Client: Which surface does my nanobody cover on its target, a DUF2507 domain-containing protein from Bacillaceae?

The target sequence is: MTKEDKLESVEMAPVTENEPLIPAFGYEIIREFLLEDLLGKEGPQILYWAGKQLGRRFPLSSTEETITFFHDAGWGDLTLVKETKDELKWELTGELINRRFSINENTHFQLEAGFLAYQTEHQRKVVSESYEEQKKRANKVYFTVKTDNKDTI

The starting nanobody is: QVQLVETGGGLVQPGGSLRLSCTASGFTPVYSSMHWVRQAPGKGLEWLSGIRIYFGNTFYADSVKGRFTISRDNAKNTLYLQMNSLQPDDTAVYFCAKVNKAYSKPAKVYWGQGTQVTVSS

Here is the predicted structure of the unmutated complex.
């Protein structure tokens, strides 16, 4: 029996159901207003750390998995634009990114930066830190993840 | 490339136990799940149990609830099926399957080659 034949004759509905969707506004309420109000002026630093902790809950093994996670989490379309032994540079774009720029002039991407730092630490086994750079006029965010190859974990 | 390798099948007496293993490798999007499916001689495929990889929810067919337990070792990327109180009608080829699921990619099902379980006196 071929693999395709097996697929056609099996129903796995309880685990294969489509995941529910929500309006973008539901995400934006939490991310751009509620968290900012709750965390106050230390919000960016707290969210960078929280991004690292979130990464521990969702450890990823590759660039492809990282890109897919960003899309599935509604964090945007991530592209790896530079990779060296000491550095990764990511580009983040997408409609939800455009919306975040438009609805919150003081928005930041520290949660995403911390998440990327953790994934790089996890994948390369060296201490890593991530730095965001917003290019609002180009509707882009860059993340530079720098590794310290002397400080293994 | 997703690869699945089952082990742990064999011959067991009625009332006995076996633990099947399935080692997985390859791309794993967040909504992915793993499953056990069996095919008894002359019969179609029967879904037995599933687990979500990142969320850990487990699901069982009524026919095996209470006797079979699905679990996963995240560090080893290994899926298990603990089978207890086995009876002759549990005799089948047991397959591991992985459903890769993400919003950014089409869902895809991958199958192992199967491992034989025989329950007889």
């Amino acid at each position: 029996m071929t693999k395709e034949d097996k697929l056609e004759s099996v129903e796995m509905a309880p685990v294969t159901e489509n995941e529910p969707l929500i309006p973008a506004f539901g995400y934006e309420i939490i991310r751009e207003f509620l968290l900012e109000d709750l965390l106050g002026k230390e919000g960016p630093q707290i969210l960078y750390w929280a991004g690292k902790q979130l990464g521990r809950r969702f450890p990823l093994s590759s660039t492809e998995e990282t890109i897919t996670f960003f899309h599935d989490a509604g964090w945007g379309d991530l592209t790896l634009v530079k990779e060296t032994k000491d550095e990764l540079k990511w580009e983040l774009t997408g409609e939800l990114i455009n919306r975040r720029f438009s609805i919150n002039e003081n928005t930041h991407f520290q949660l995403e930066a911390g998440f990327l730092a953790y994934q790089t630490e996890h994948q390369r086994k060296v201490v890593s830190e991530s730095y965001e750079e917003q290019k609002k006029r180009a509707n882009k965010v860059y993340f530079t993840v720098k590794t310290d190859n002397k400080d293994t974990i | 490339q997703v690869q699945l390798v089952e082990t742990g099948g064999g011959l067991v007496q009625p009332g006995g136990s076996l633990r099947l293993s399935c080692t997985a490798s390859g791309f794993t999007p967040v909504y992915s799940s793993m499953h056990w499916v069996r095919q008894a001689p002359g019969k179609g495929l029967e879904w037995l149990s599933g687990i979500r990889i990142y969320f850990g929810n487990t699901f069982y067919a009524d026919s095996v609830k209470g006797r079979f337990t699905i679990s996963r070792d995240n560090a080893k990327n290994t899926l298990y099926l603990q089978m207890n109180s086995l009876q002759p009608d549990d005799t089948a080829v047991y397959f591991c399957a992985k459903v890769n699921k993400a919003y950014s990619k089409p869902a895809k099902v991958y199958w192992g080659q199967g491992t034989q379980v025989t329950v007889s006196s």

Consultant: It covers the target's N-terminal stretch from K3 to L21, a loop around F58, and an acidic helix face from E64 to D72. Numbering is sequential along each chain, with no antibody scheme. Every structure and effect here is computed by a predictive model, not measured. Each nanobody mutant is compared with the parent sequence, meaning the best design so far.

Client: What happens with F55D and Y103R together?

Consultant: F55 in CDR2 touches target F58. Y103 in CDR3 lies against target E19, L21 and D72, hydrogen bonding to the backbone of E19 and P20. Predicted affinity falls sharply. D55 has no stable partner, R103 keeps D72 but leaves L21, and the binder's R52 and K101 lose their salt bridges to E19. Lost hydrophobic contact may explain this, though neither mutation can be singled out.

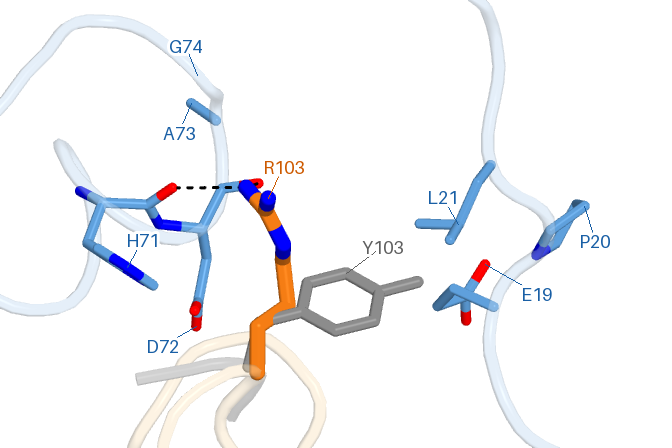
Y103R near target E19, L21 and D72, with the old side chain gray, the new one orange and target residues blue. In every panel, a dashed line is a polar contact in that particular model; only those that persist from model to model count as bonds in the text.

Client: And S104R?

Consultant: S104 in CDR3 meets target H71, and its backbone bonds to D72. The mutation is predicted to be neutral. Arginine reaches target E19 and L21, but other bonds disappear, including the salt bridge from binder R52, so gains and losses may cancel.

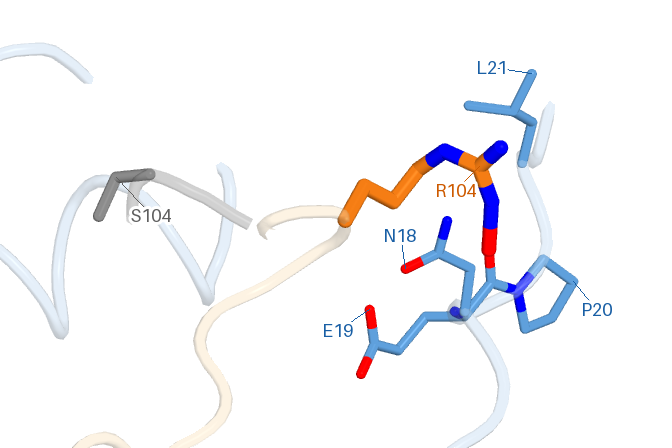
S104R beside target N18 to L21, with the old binder overlaid on the new pose.

Client: What does T28P do?

Consultant: T28 in CDR1 hydrogen bonds through its backbone to target E65. This mutant ranks far worse and cannot be placed reliably on the target. Proline lacks an amide hydrogen and restricts the backbone, so it may break that bond or distort the loop.

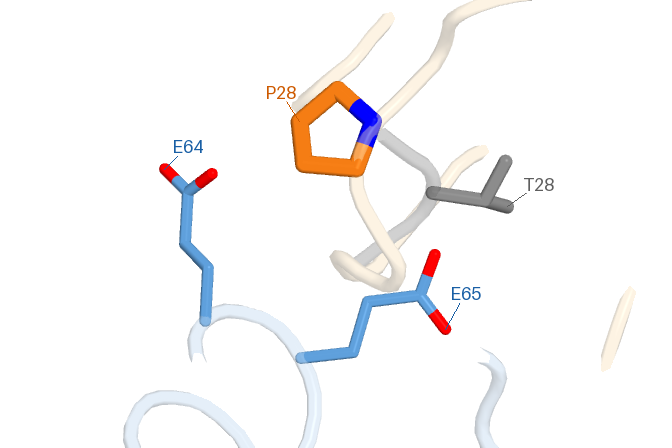
T28P beside target E64 and E65, overlaid on the earlier pose.

Client: How about T28K with H35W?

Consultant: T28 has that bond to target E65, while H35, also in CDR1, rests against target M12 and V15. Predicted affinity drops steeply, leaving no trustworthy pose. Tryptophan may be too bulky here, but the lysine could also be responsible.

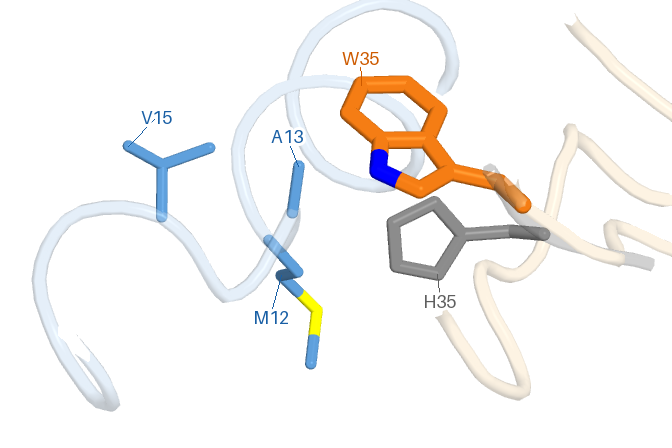
H35W with target M12, A13 and V15.

Client: And F27N with S104H?

Consultant: F27 in CDR1 lies across target E64, E65 and T68, and S104 adjoins target H71 and D72. The pair is predicted to be strongly deleterious. The new contacts are too uncertain to read, so losing the ring against the helix is only a plausible cause.

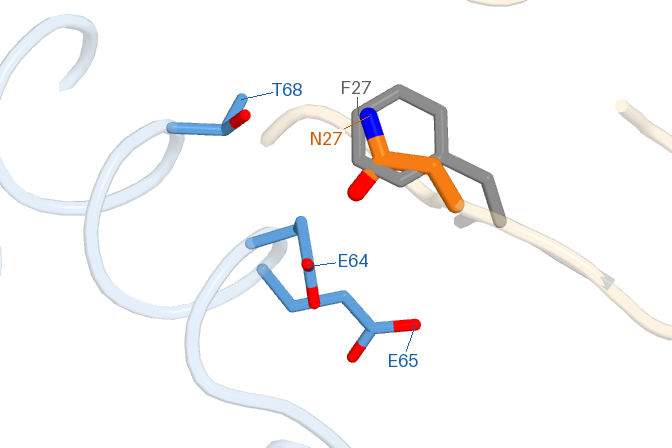
F27N with target E64, E65 and T68.

Client: What about T28L plus Y103K?

Consultant: These replace the threonine bonded to target E65 and the tyrosine spanning target E19, L21 and D72. The mutant ranks far worse, so the starting design remains the parent sequence. No dependable pose emerges. A charge near L21 may be unfavorable, but the two effects cannot be separated.

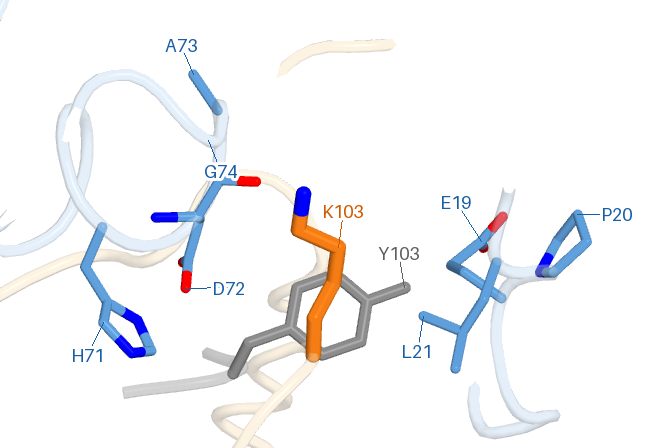
Y103K among target E19 to L21 and H71 to G74.

Client: What does Y103I do alone?

Consultant: It removes the same tyrosine, with its hydrogen bonds to the target backbone at E19 and P20. Predicted affinity rises, and this becomes the parent sequence. Isoleucine fits against target L21, H71 and D72 and keeps the backbone bond to D72. Compact nonpolar packing seems more valuable here than the tyrosine's polar bonds.

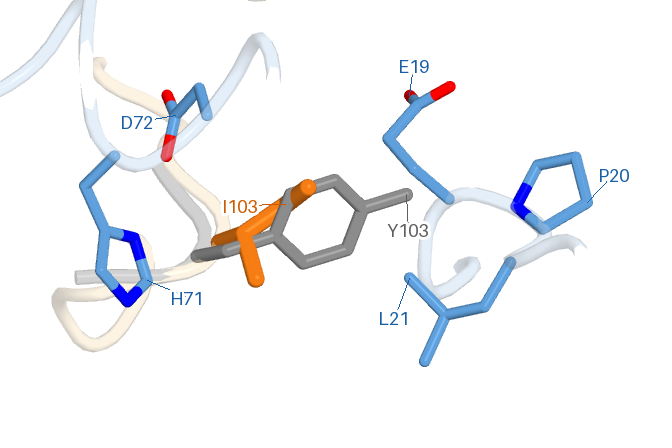
Y103I with target E19, P20, L21, H71 and D72.

Client: And K105Q?

Consultant: K105 in CDR3 forms a salt bridge with target E64. The mutant ranks about the same and is not kept. Glutamine makes no lasting contact, suggesting that the bridge contributes little, as is common for charge pairs exposed to water.

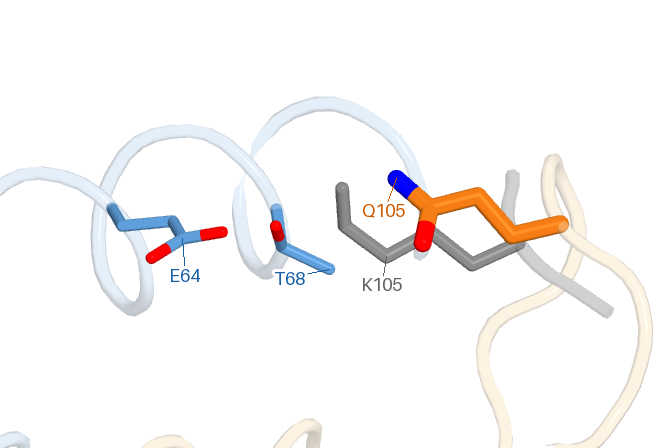
K105Q near target E64 and T68.

Client: How does V99I fare?

Consultant: V99 in CDR3 only grazes target M12 in the parent sequence. Predicted affinity is essentially unchanged, so valine stays. Isoleucine makes fuller contact with M12, but apparently too little to matter.

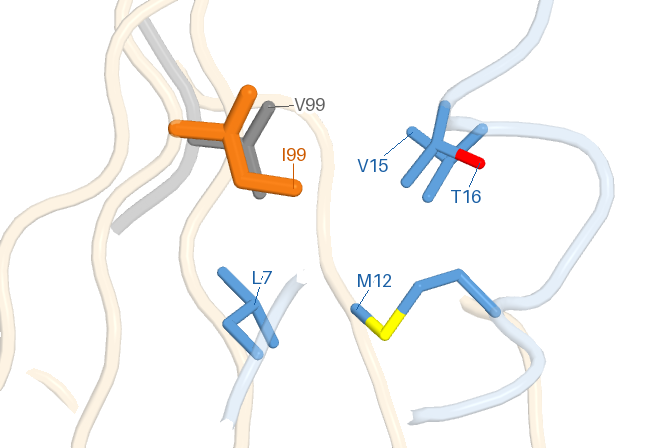
V99I with target L7, M12, V15 and T16.

Client: What about Y31F with S104G?

Consultant: Y31 in CDR1 sits against target E19 and D72, and S104 touches target H71. The pair ranks better, and both are carried forward. F31 keeps the same partners, G104 has no persistent contact, and binder V99 gains target T16. Shedding the ring's hydroxyl may make burial easier, or glycine may relax the loop; the credit cannot be divided.

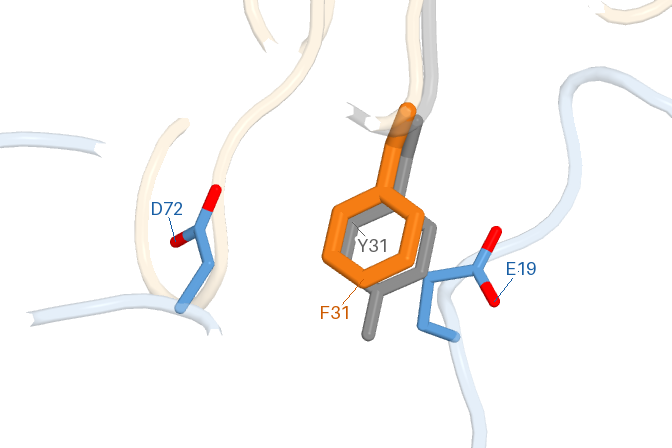
Y31F beside target E19 and D72.

Client: And F31R combined with I103Y?

Consultant: F31 contacts target E19 and D72, while I103 touches both of those plus L21 and H71. Predicted affinity falls a long way. R31 forms salt bridges with E19 and D72, yet binder R52 and K101 lose theirs to E19, and Y103 misses L21. Arginine may simply displace existing partners, while tyrosine undoes an earlier gain.

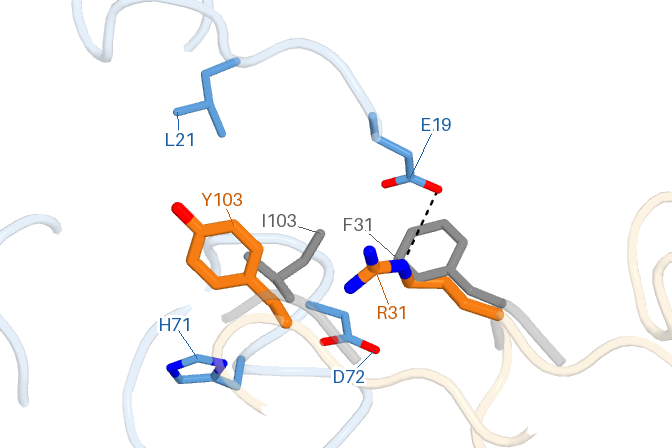
I103Y and F31R with target E19, L21, H71 and D72.

Client: What happens with I103H?

Consultant: I103 occupies that site between target E19, L21, H71 and D72. Histidine is predicted to be deleterious. It still touches L21 and D72, with backbone bonds to H71 and D72, but loses E19, and binder V99 leaves target T16. A polar ring probably suits the site less than a branched aliphatic group.

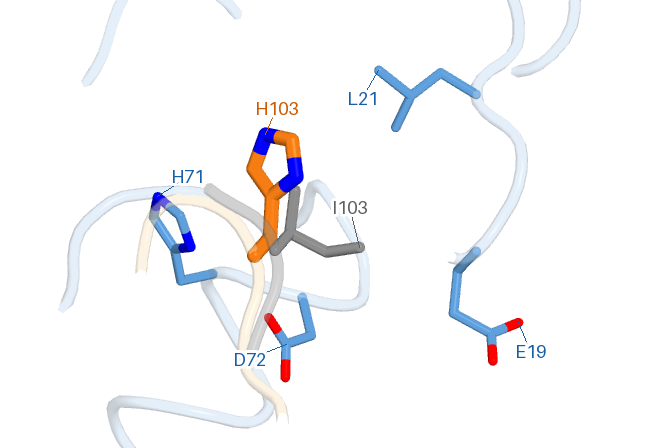
I103H among target E19, L21, H71 and D72.

Client: How about Y54L?

Consultant: Y54 in CDR2 leans on target F58 and hydrogen bonds to the backbone of P59. The mutant ranks worse. Leucine still reaches F58 but cannot make that bond, and binder V30 and F55 lose contact with F58. The tyrosine may organize this whole hydrophobic cluster.

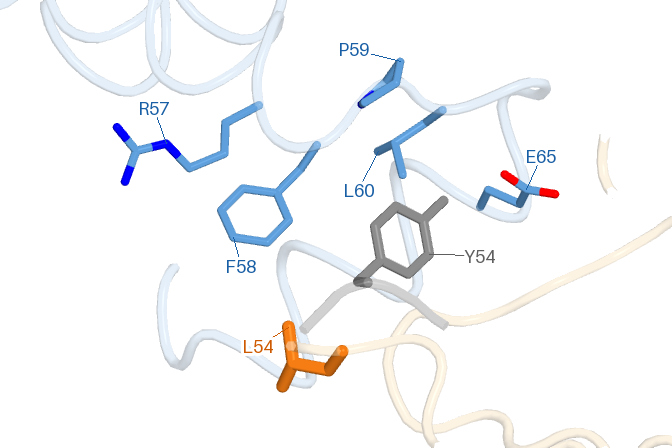
Y54L with target R57, F58, P59, L60 and E65.

Client: And A97M with A102I?

Consultant: Both alanines are in CDR3, with A97 just brushing target M12 and A102 scarcely reaching target T68 and D72. The pair is predicted to be beneficial and joins the parent sequence. M97 now rests against M12 and I102 against T68, so the larger side chains probably fill spare space.

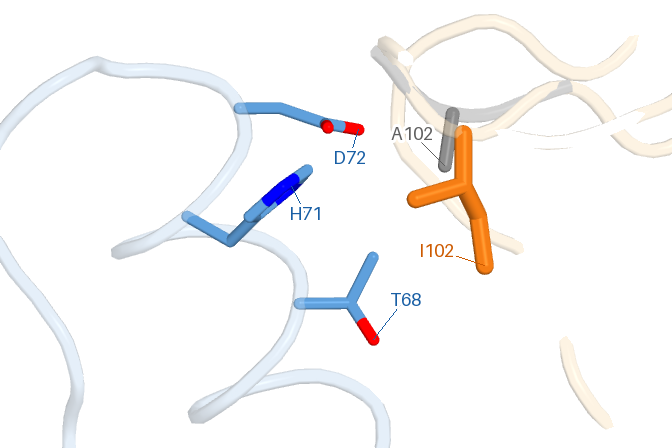
A102I beside target T68, H71 and D72.

Client: What does M97A with K105Q do?

Consultant: M97 contacts target M12, while K105 has no regular partner in this parent sequence. Predicted affinity holds level, and neither mutation is adopted. A97 hardly reaches M12, and Q105 stays unengaged. Since K105Q alone is neutral in an earlier background, this suggests that A102I supplies most of the preceding gain.

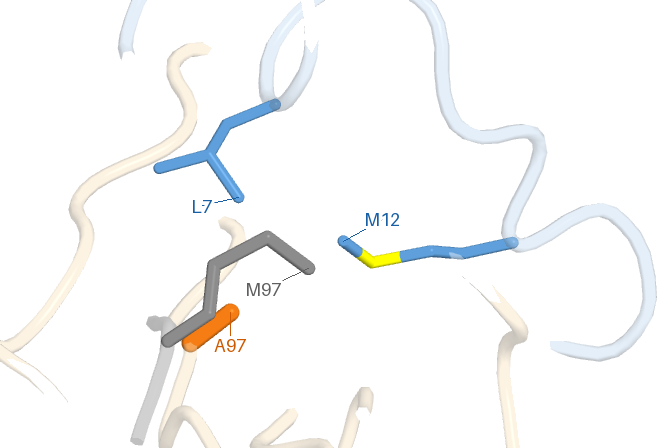
M97A near target L7 and M12.

Client: And F31N?

Consultant: The F31 ring lies against target E19 and D72. With asparagine, predicted affinity falls. N31 still touches E19 and adds a hydrogen bond to D72, but binder I103 loses its backbone bond to target H71. The new polar bond apparently cannot replace the ring's broad surface.

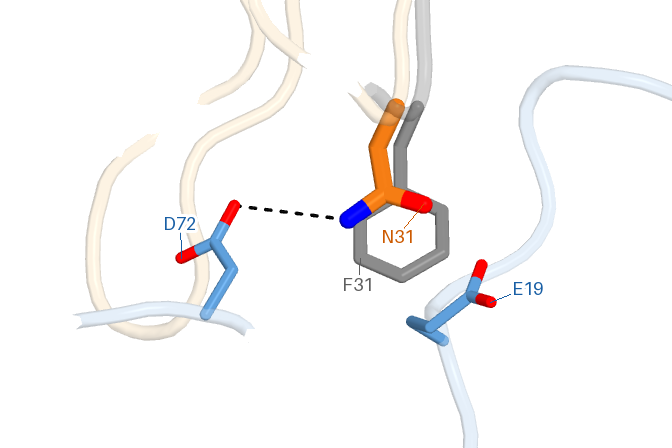
F31N beside target E19 and D72.

Client: Which design ranks best overall?

Consultant: The one carrying Y31F, A97M, A102I, Y103I and S104G. It ranks far better than the start, and its interface is predicted with confidence.

Its sequence is: QVQLVETGGGLVQPGGSLRLSCTASGFTPVFSSMHWVRQAPGKGLEWLSGIRIYFGNTFYADSVKGRFTISRDNAKNTLYLQMNSLQPDDTAVYFCMKVNKIIGKPAKVYWGQGTQVTVSS

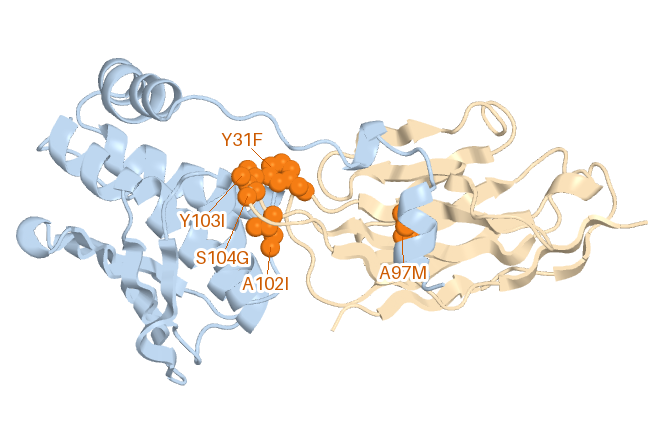
The whole final complex, with the target pale blue, the binder pale orange and side chains that differ from the start as orange spheres.

Client: So what does this target want from a binder?

Consultant: The predictions favor nonpolar packing, even beside acidic residues. On the binder, that means isoleucine at 103 against target L21 and D72, phenylalanine at 31 against E19 and D72, and probably isoleucine at 102 against T68. They also favor tyrosine at 54, which both touches target F58 and bonds to the P59 backbone.

The best model retains binder F27 and the T28 backbone along the acidic helix, F55 beside target F58, and salt bridges from binder R52 and K101 to target E19. Binder H35, L45, W47, F59, V109 and W111 cover the N-terminal stretch, though their individual contributions are unresolved. Positions 97, 99, 104 and 105 appear more tolerant.

The predictions argue against proline at 28, asparagine at 31, leucine at 54 and histidine at 103. Charges at 28, 31, 55 or 103, asparagine at 27 and tryptophan at 35 are also suspect, although that evidence comes only from paired mutations.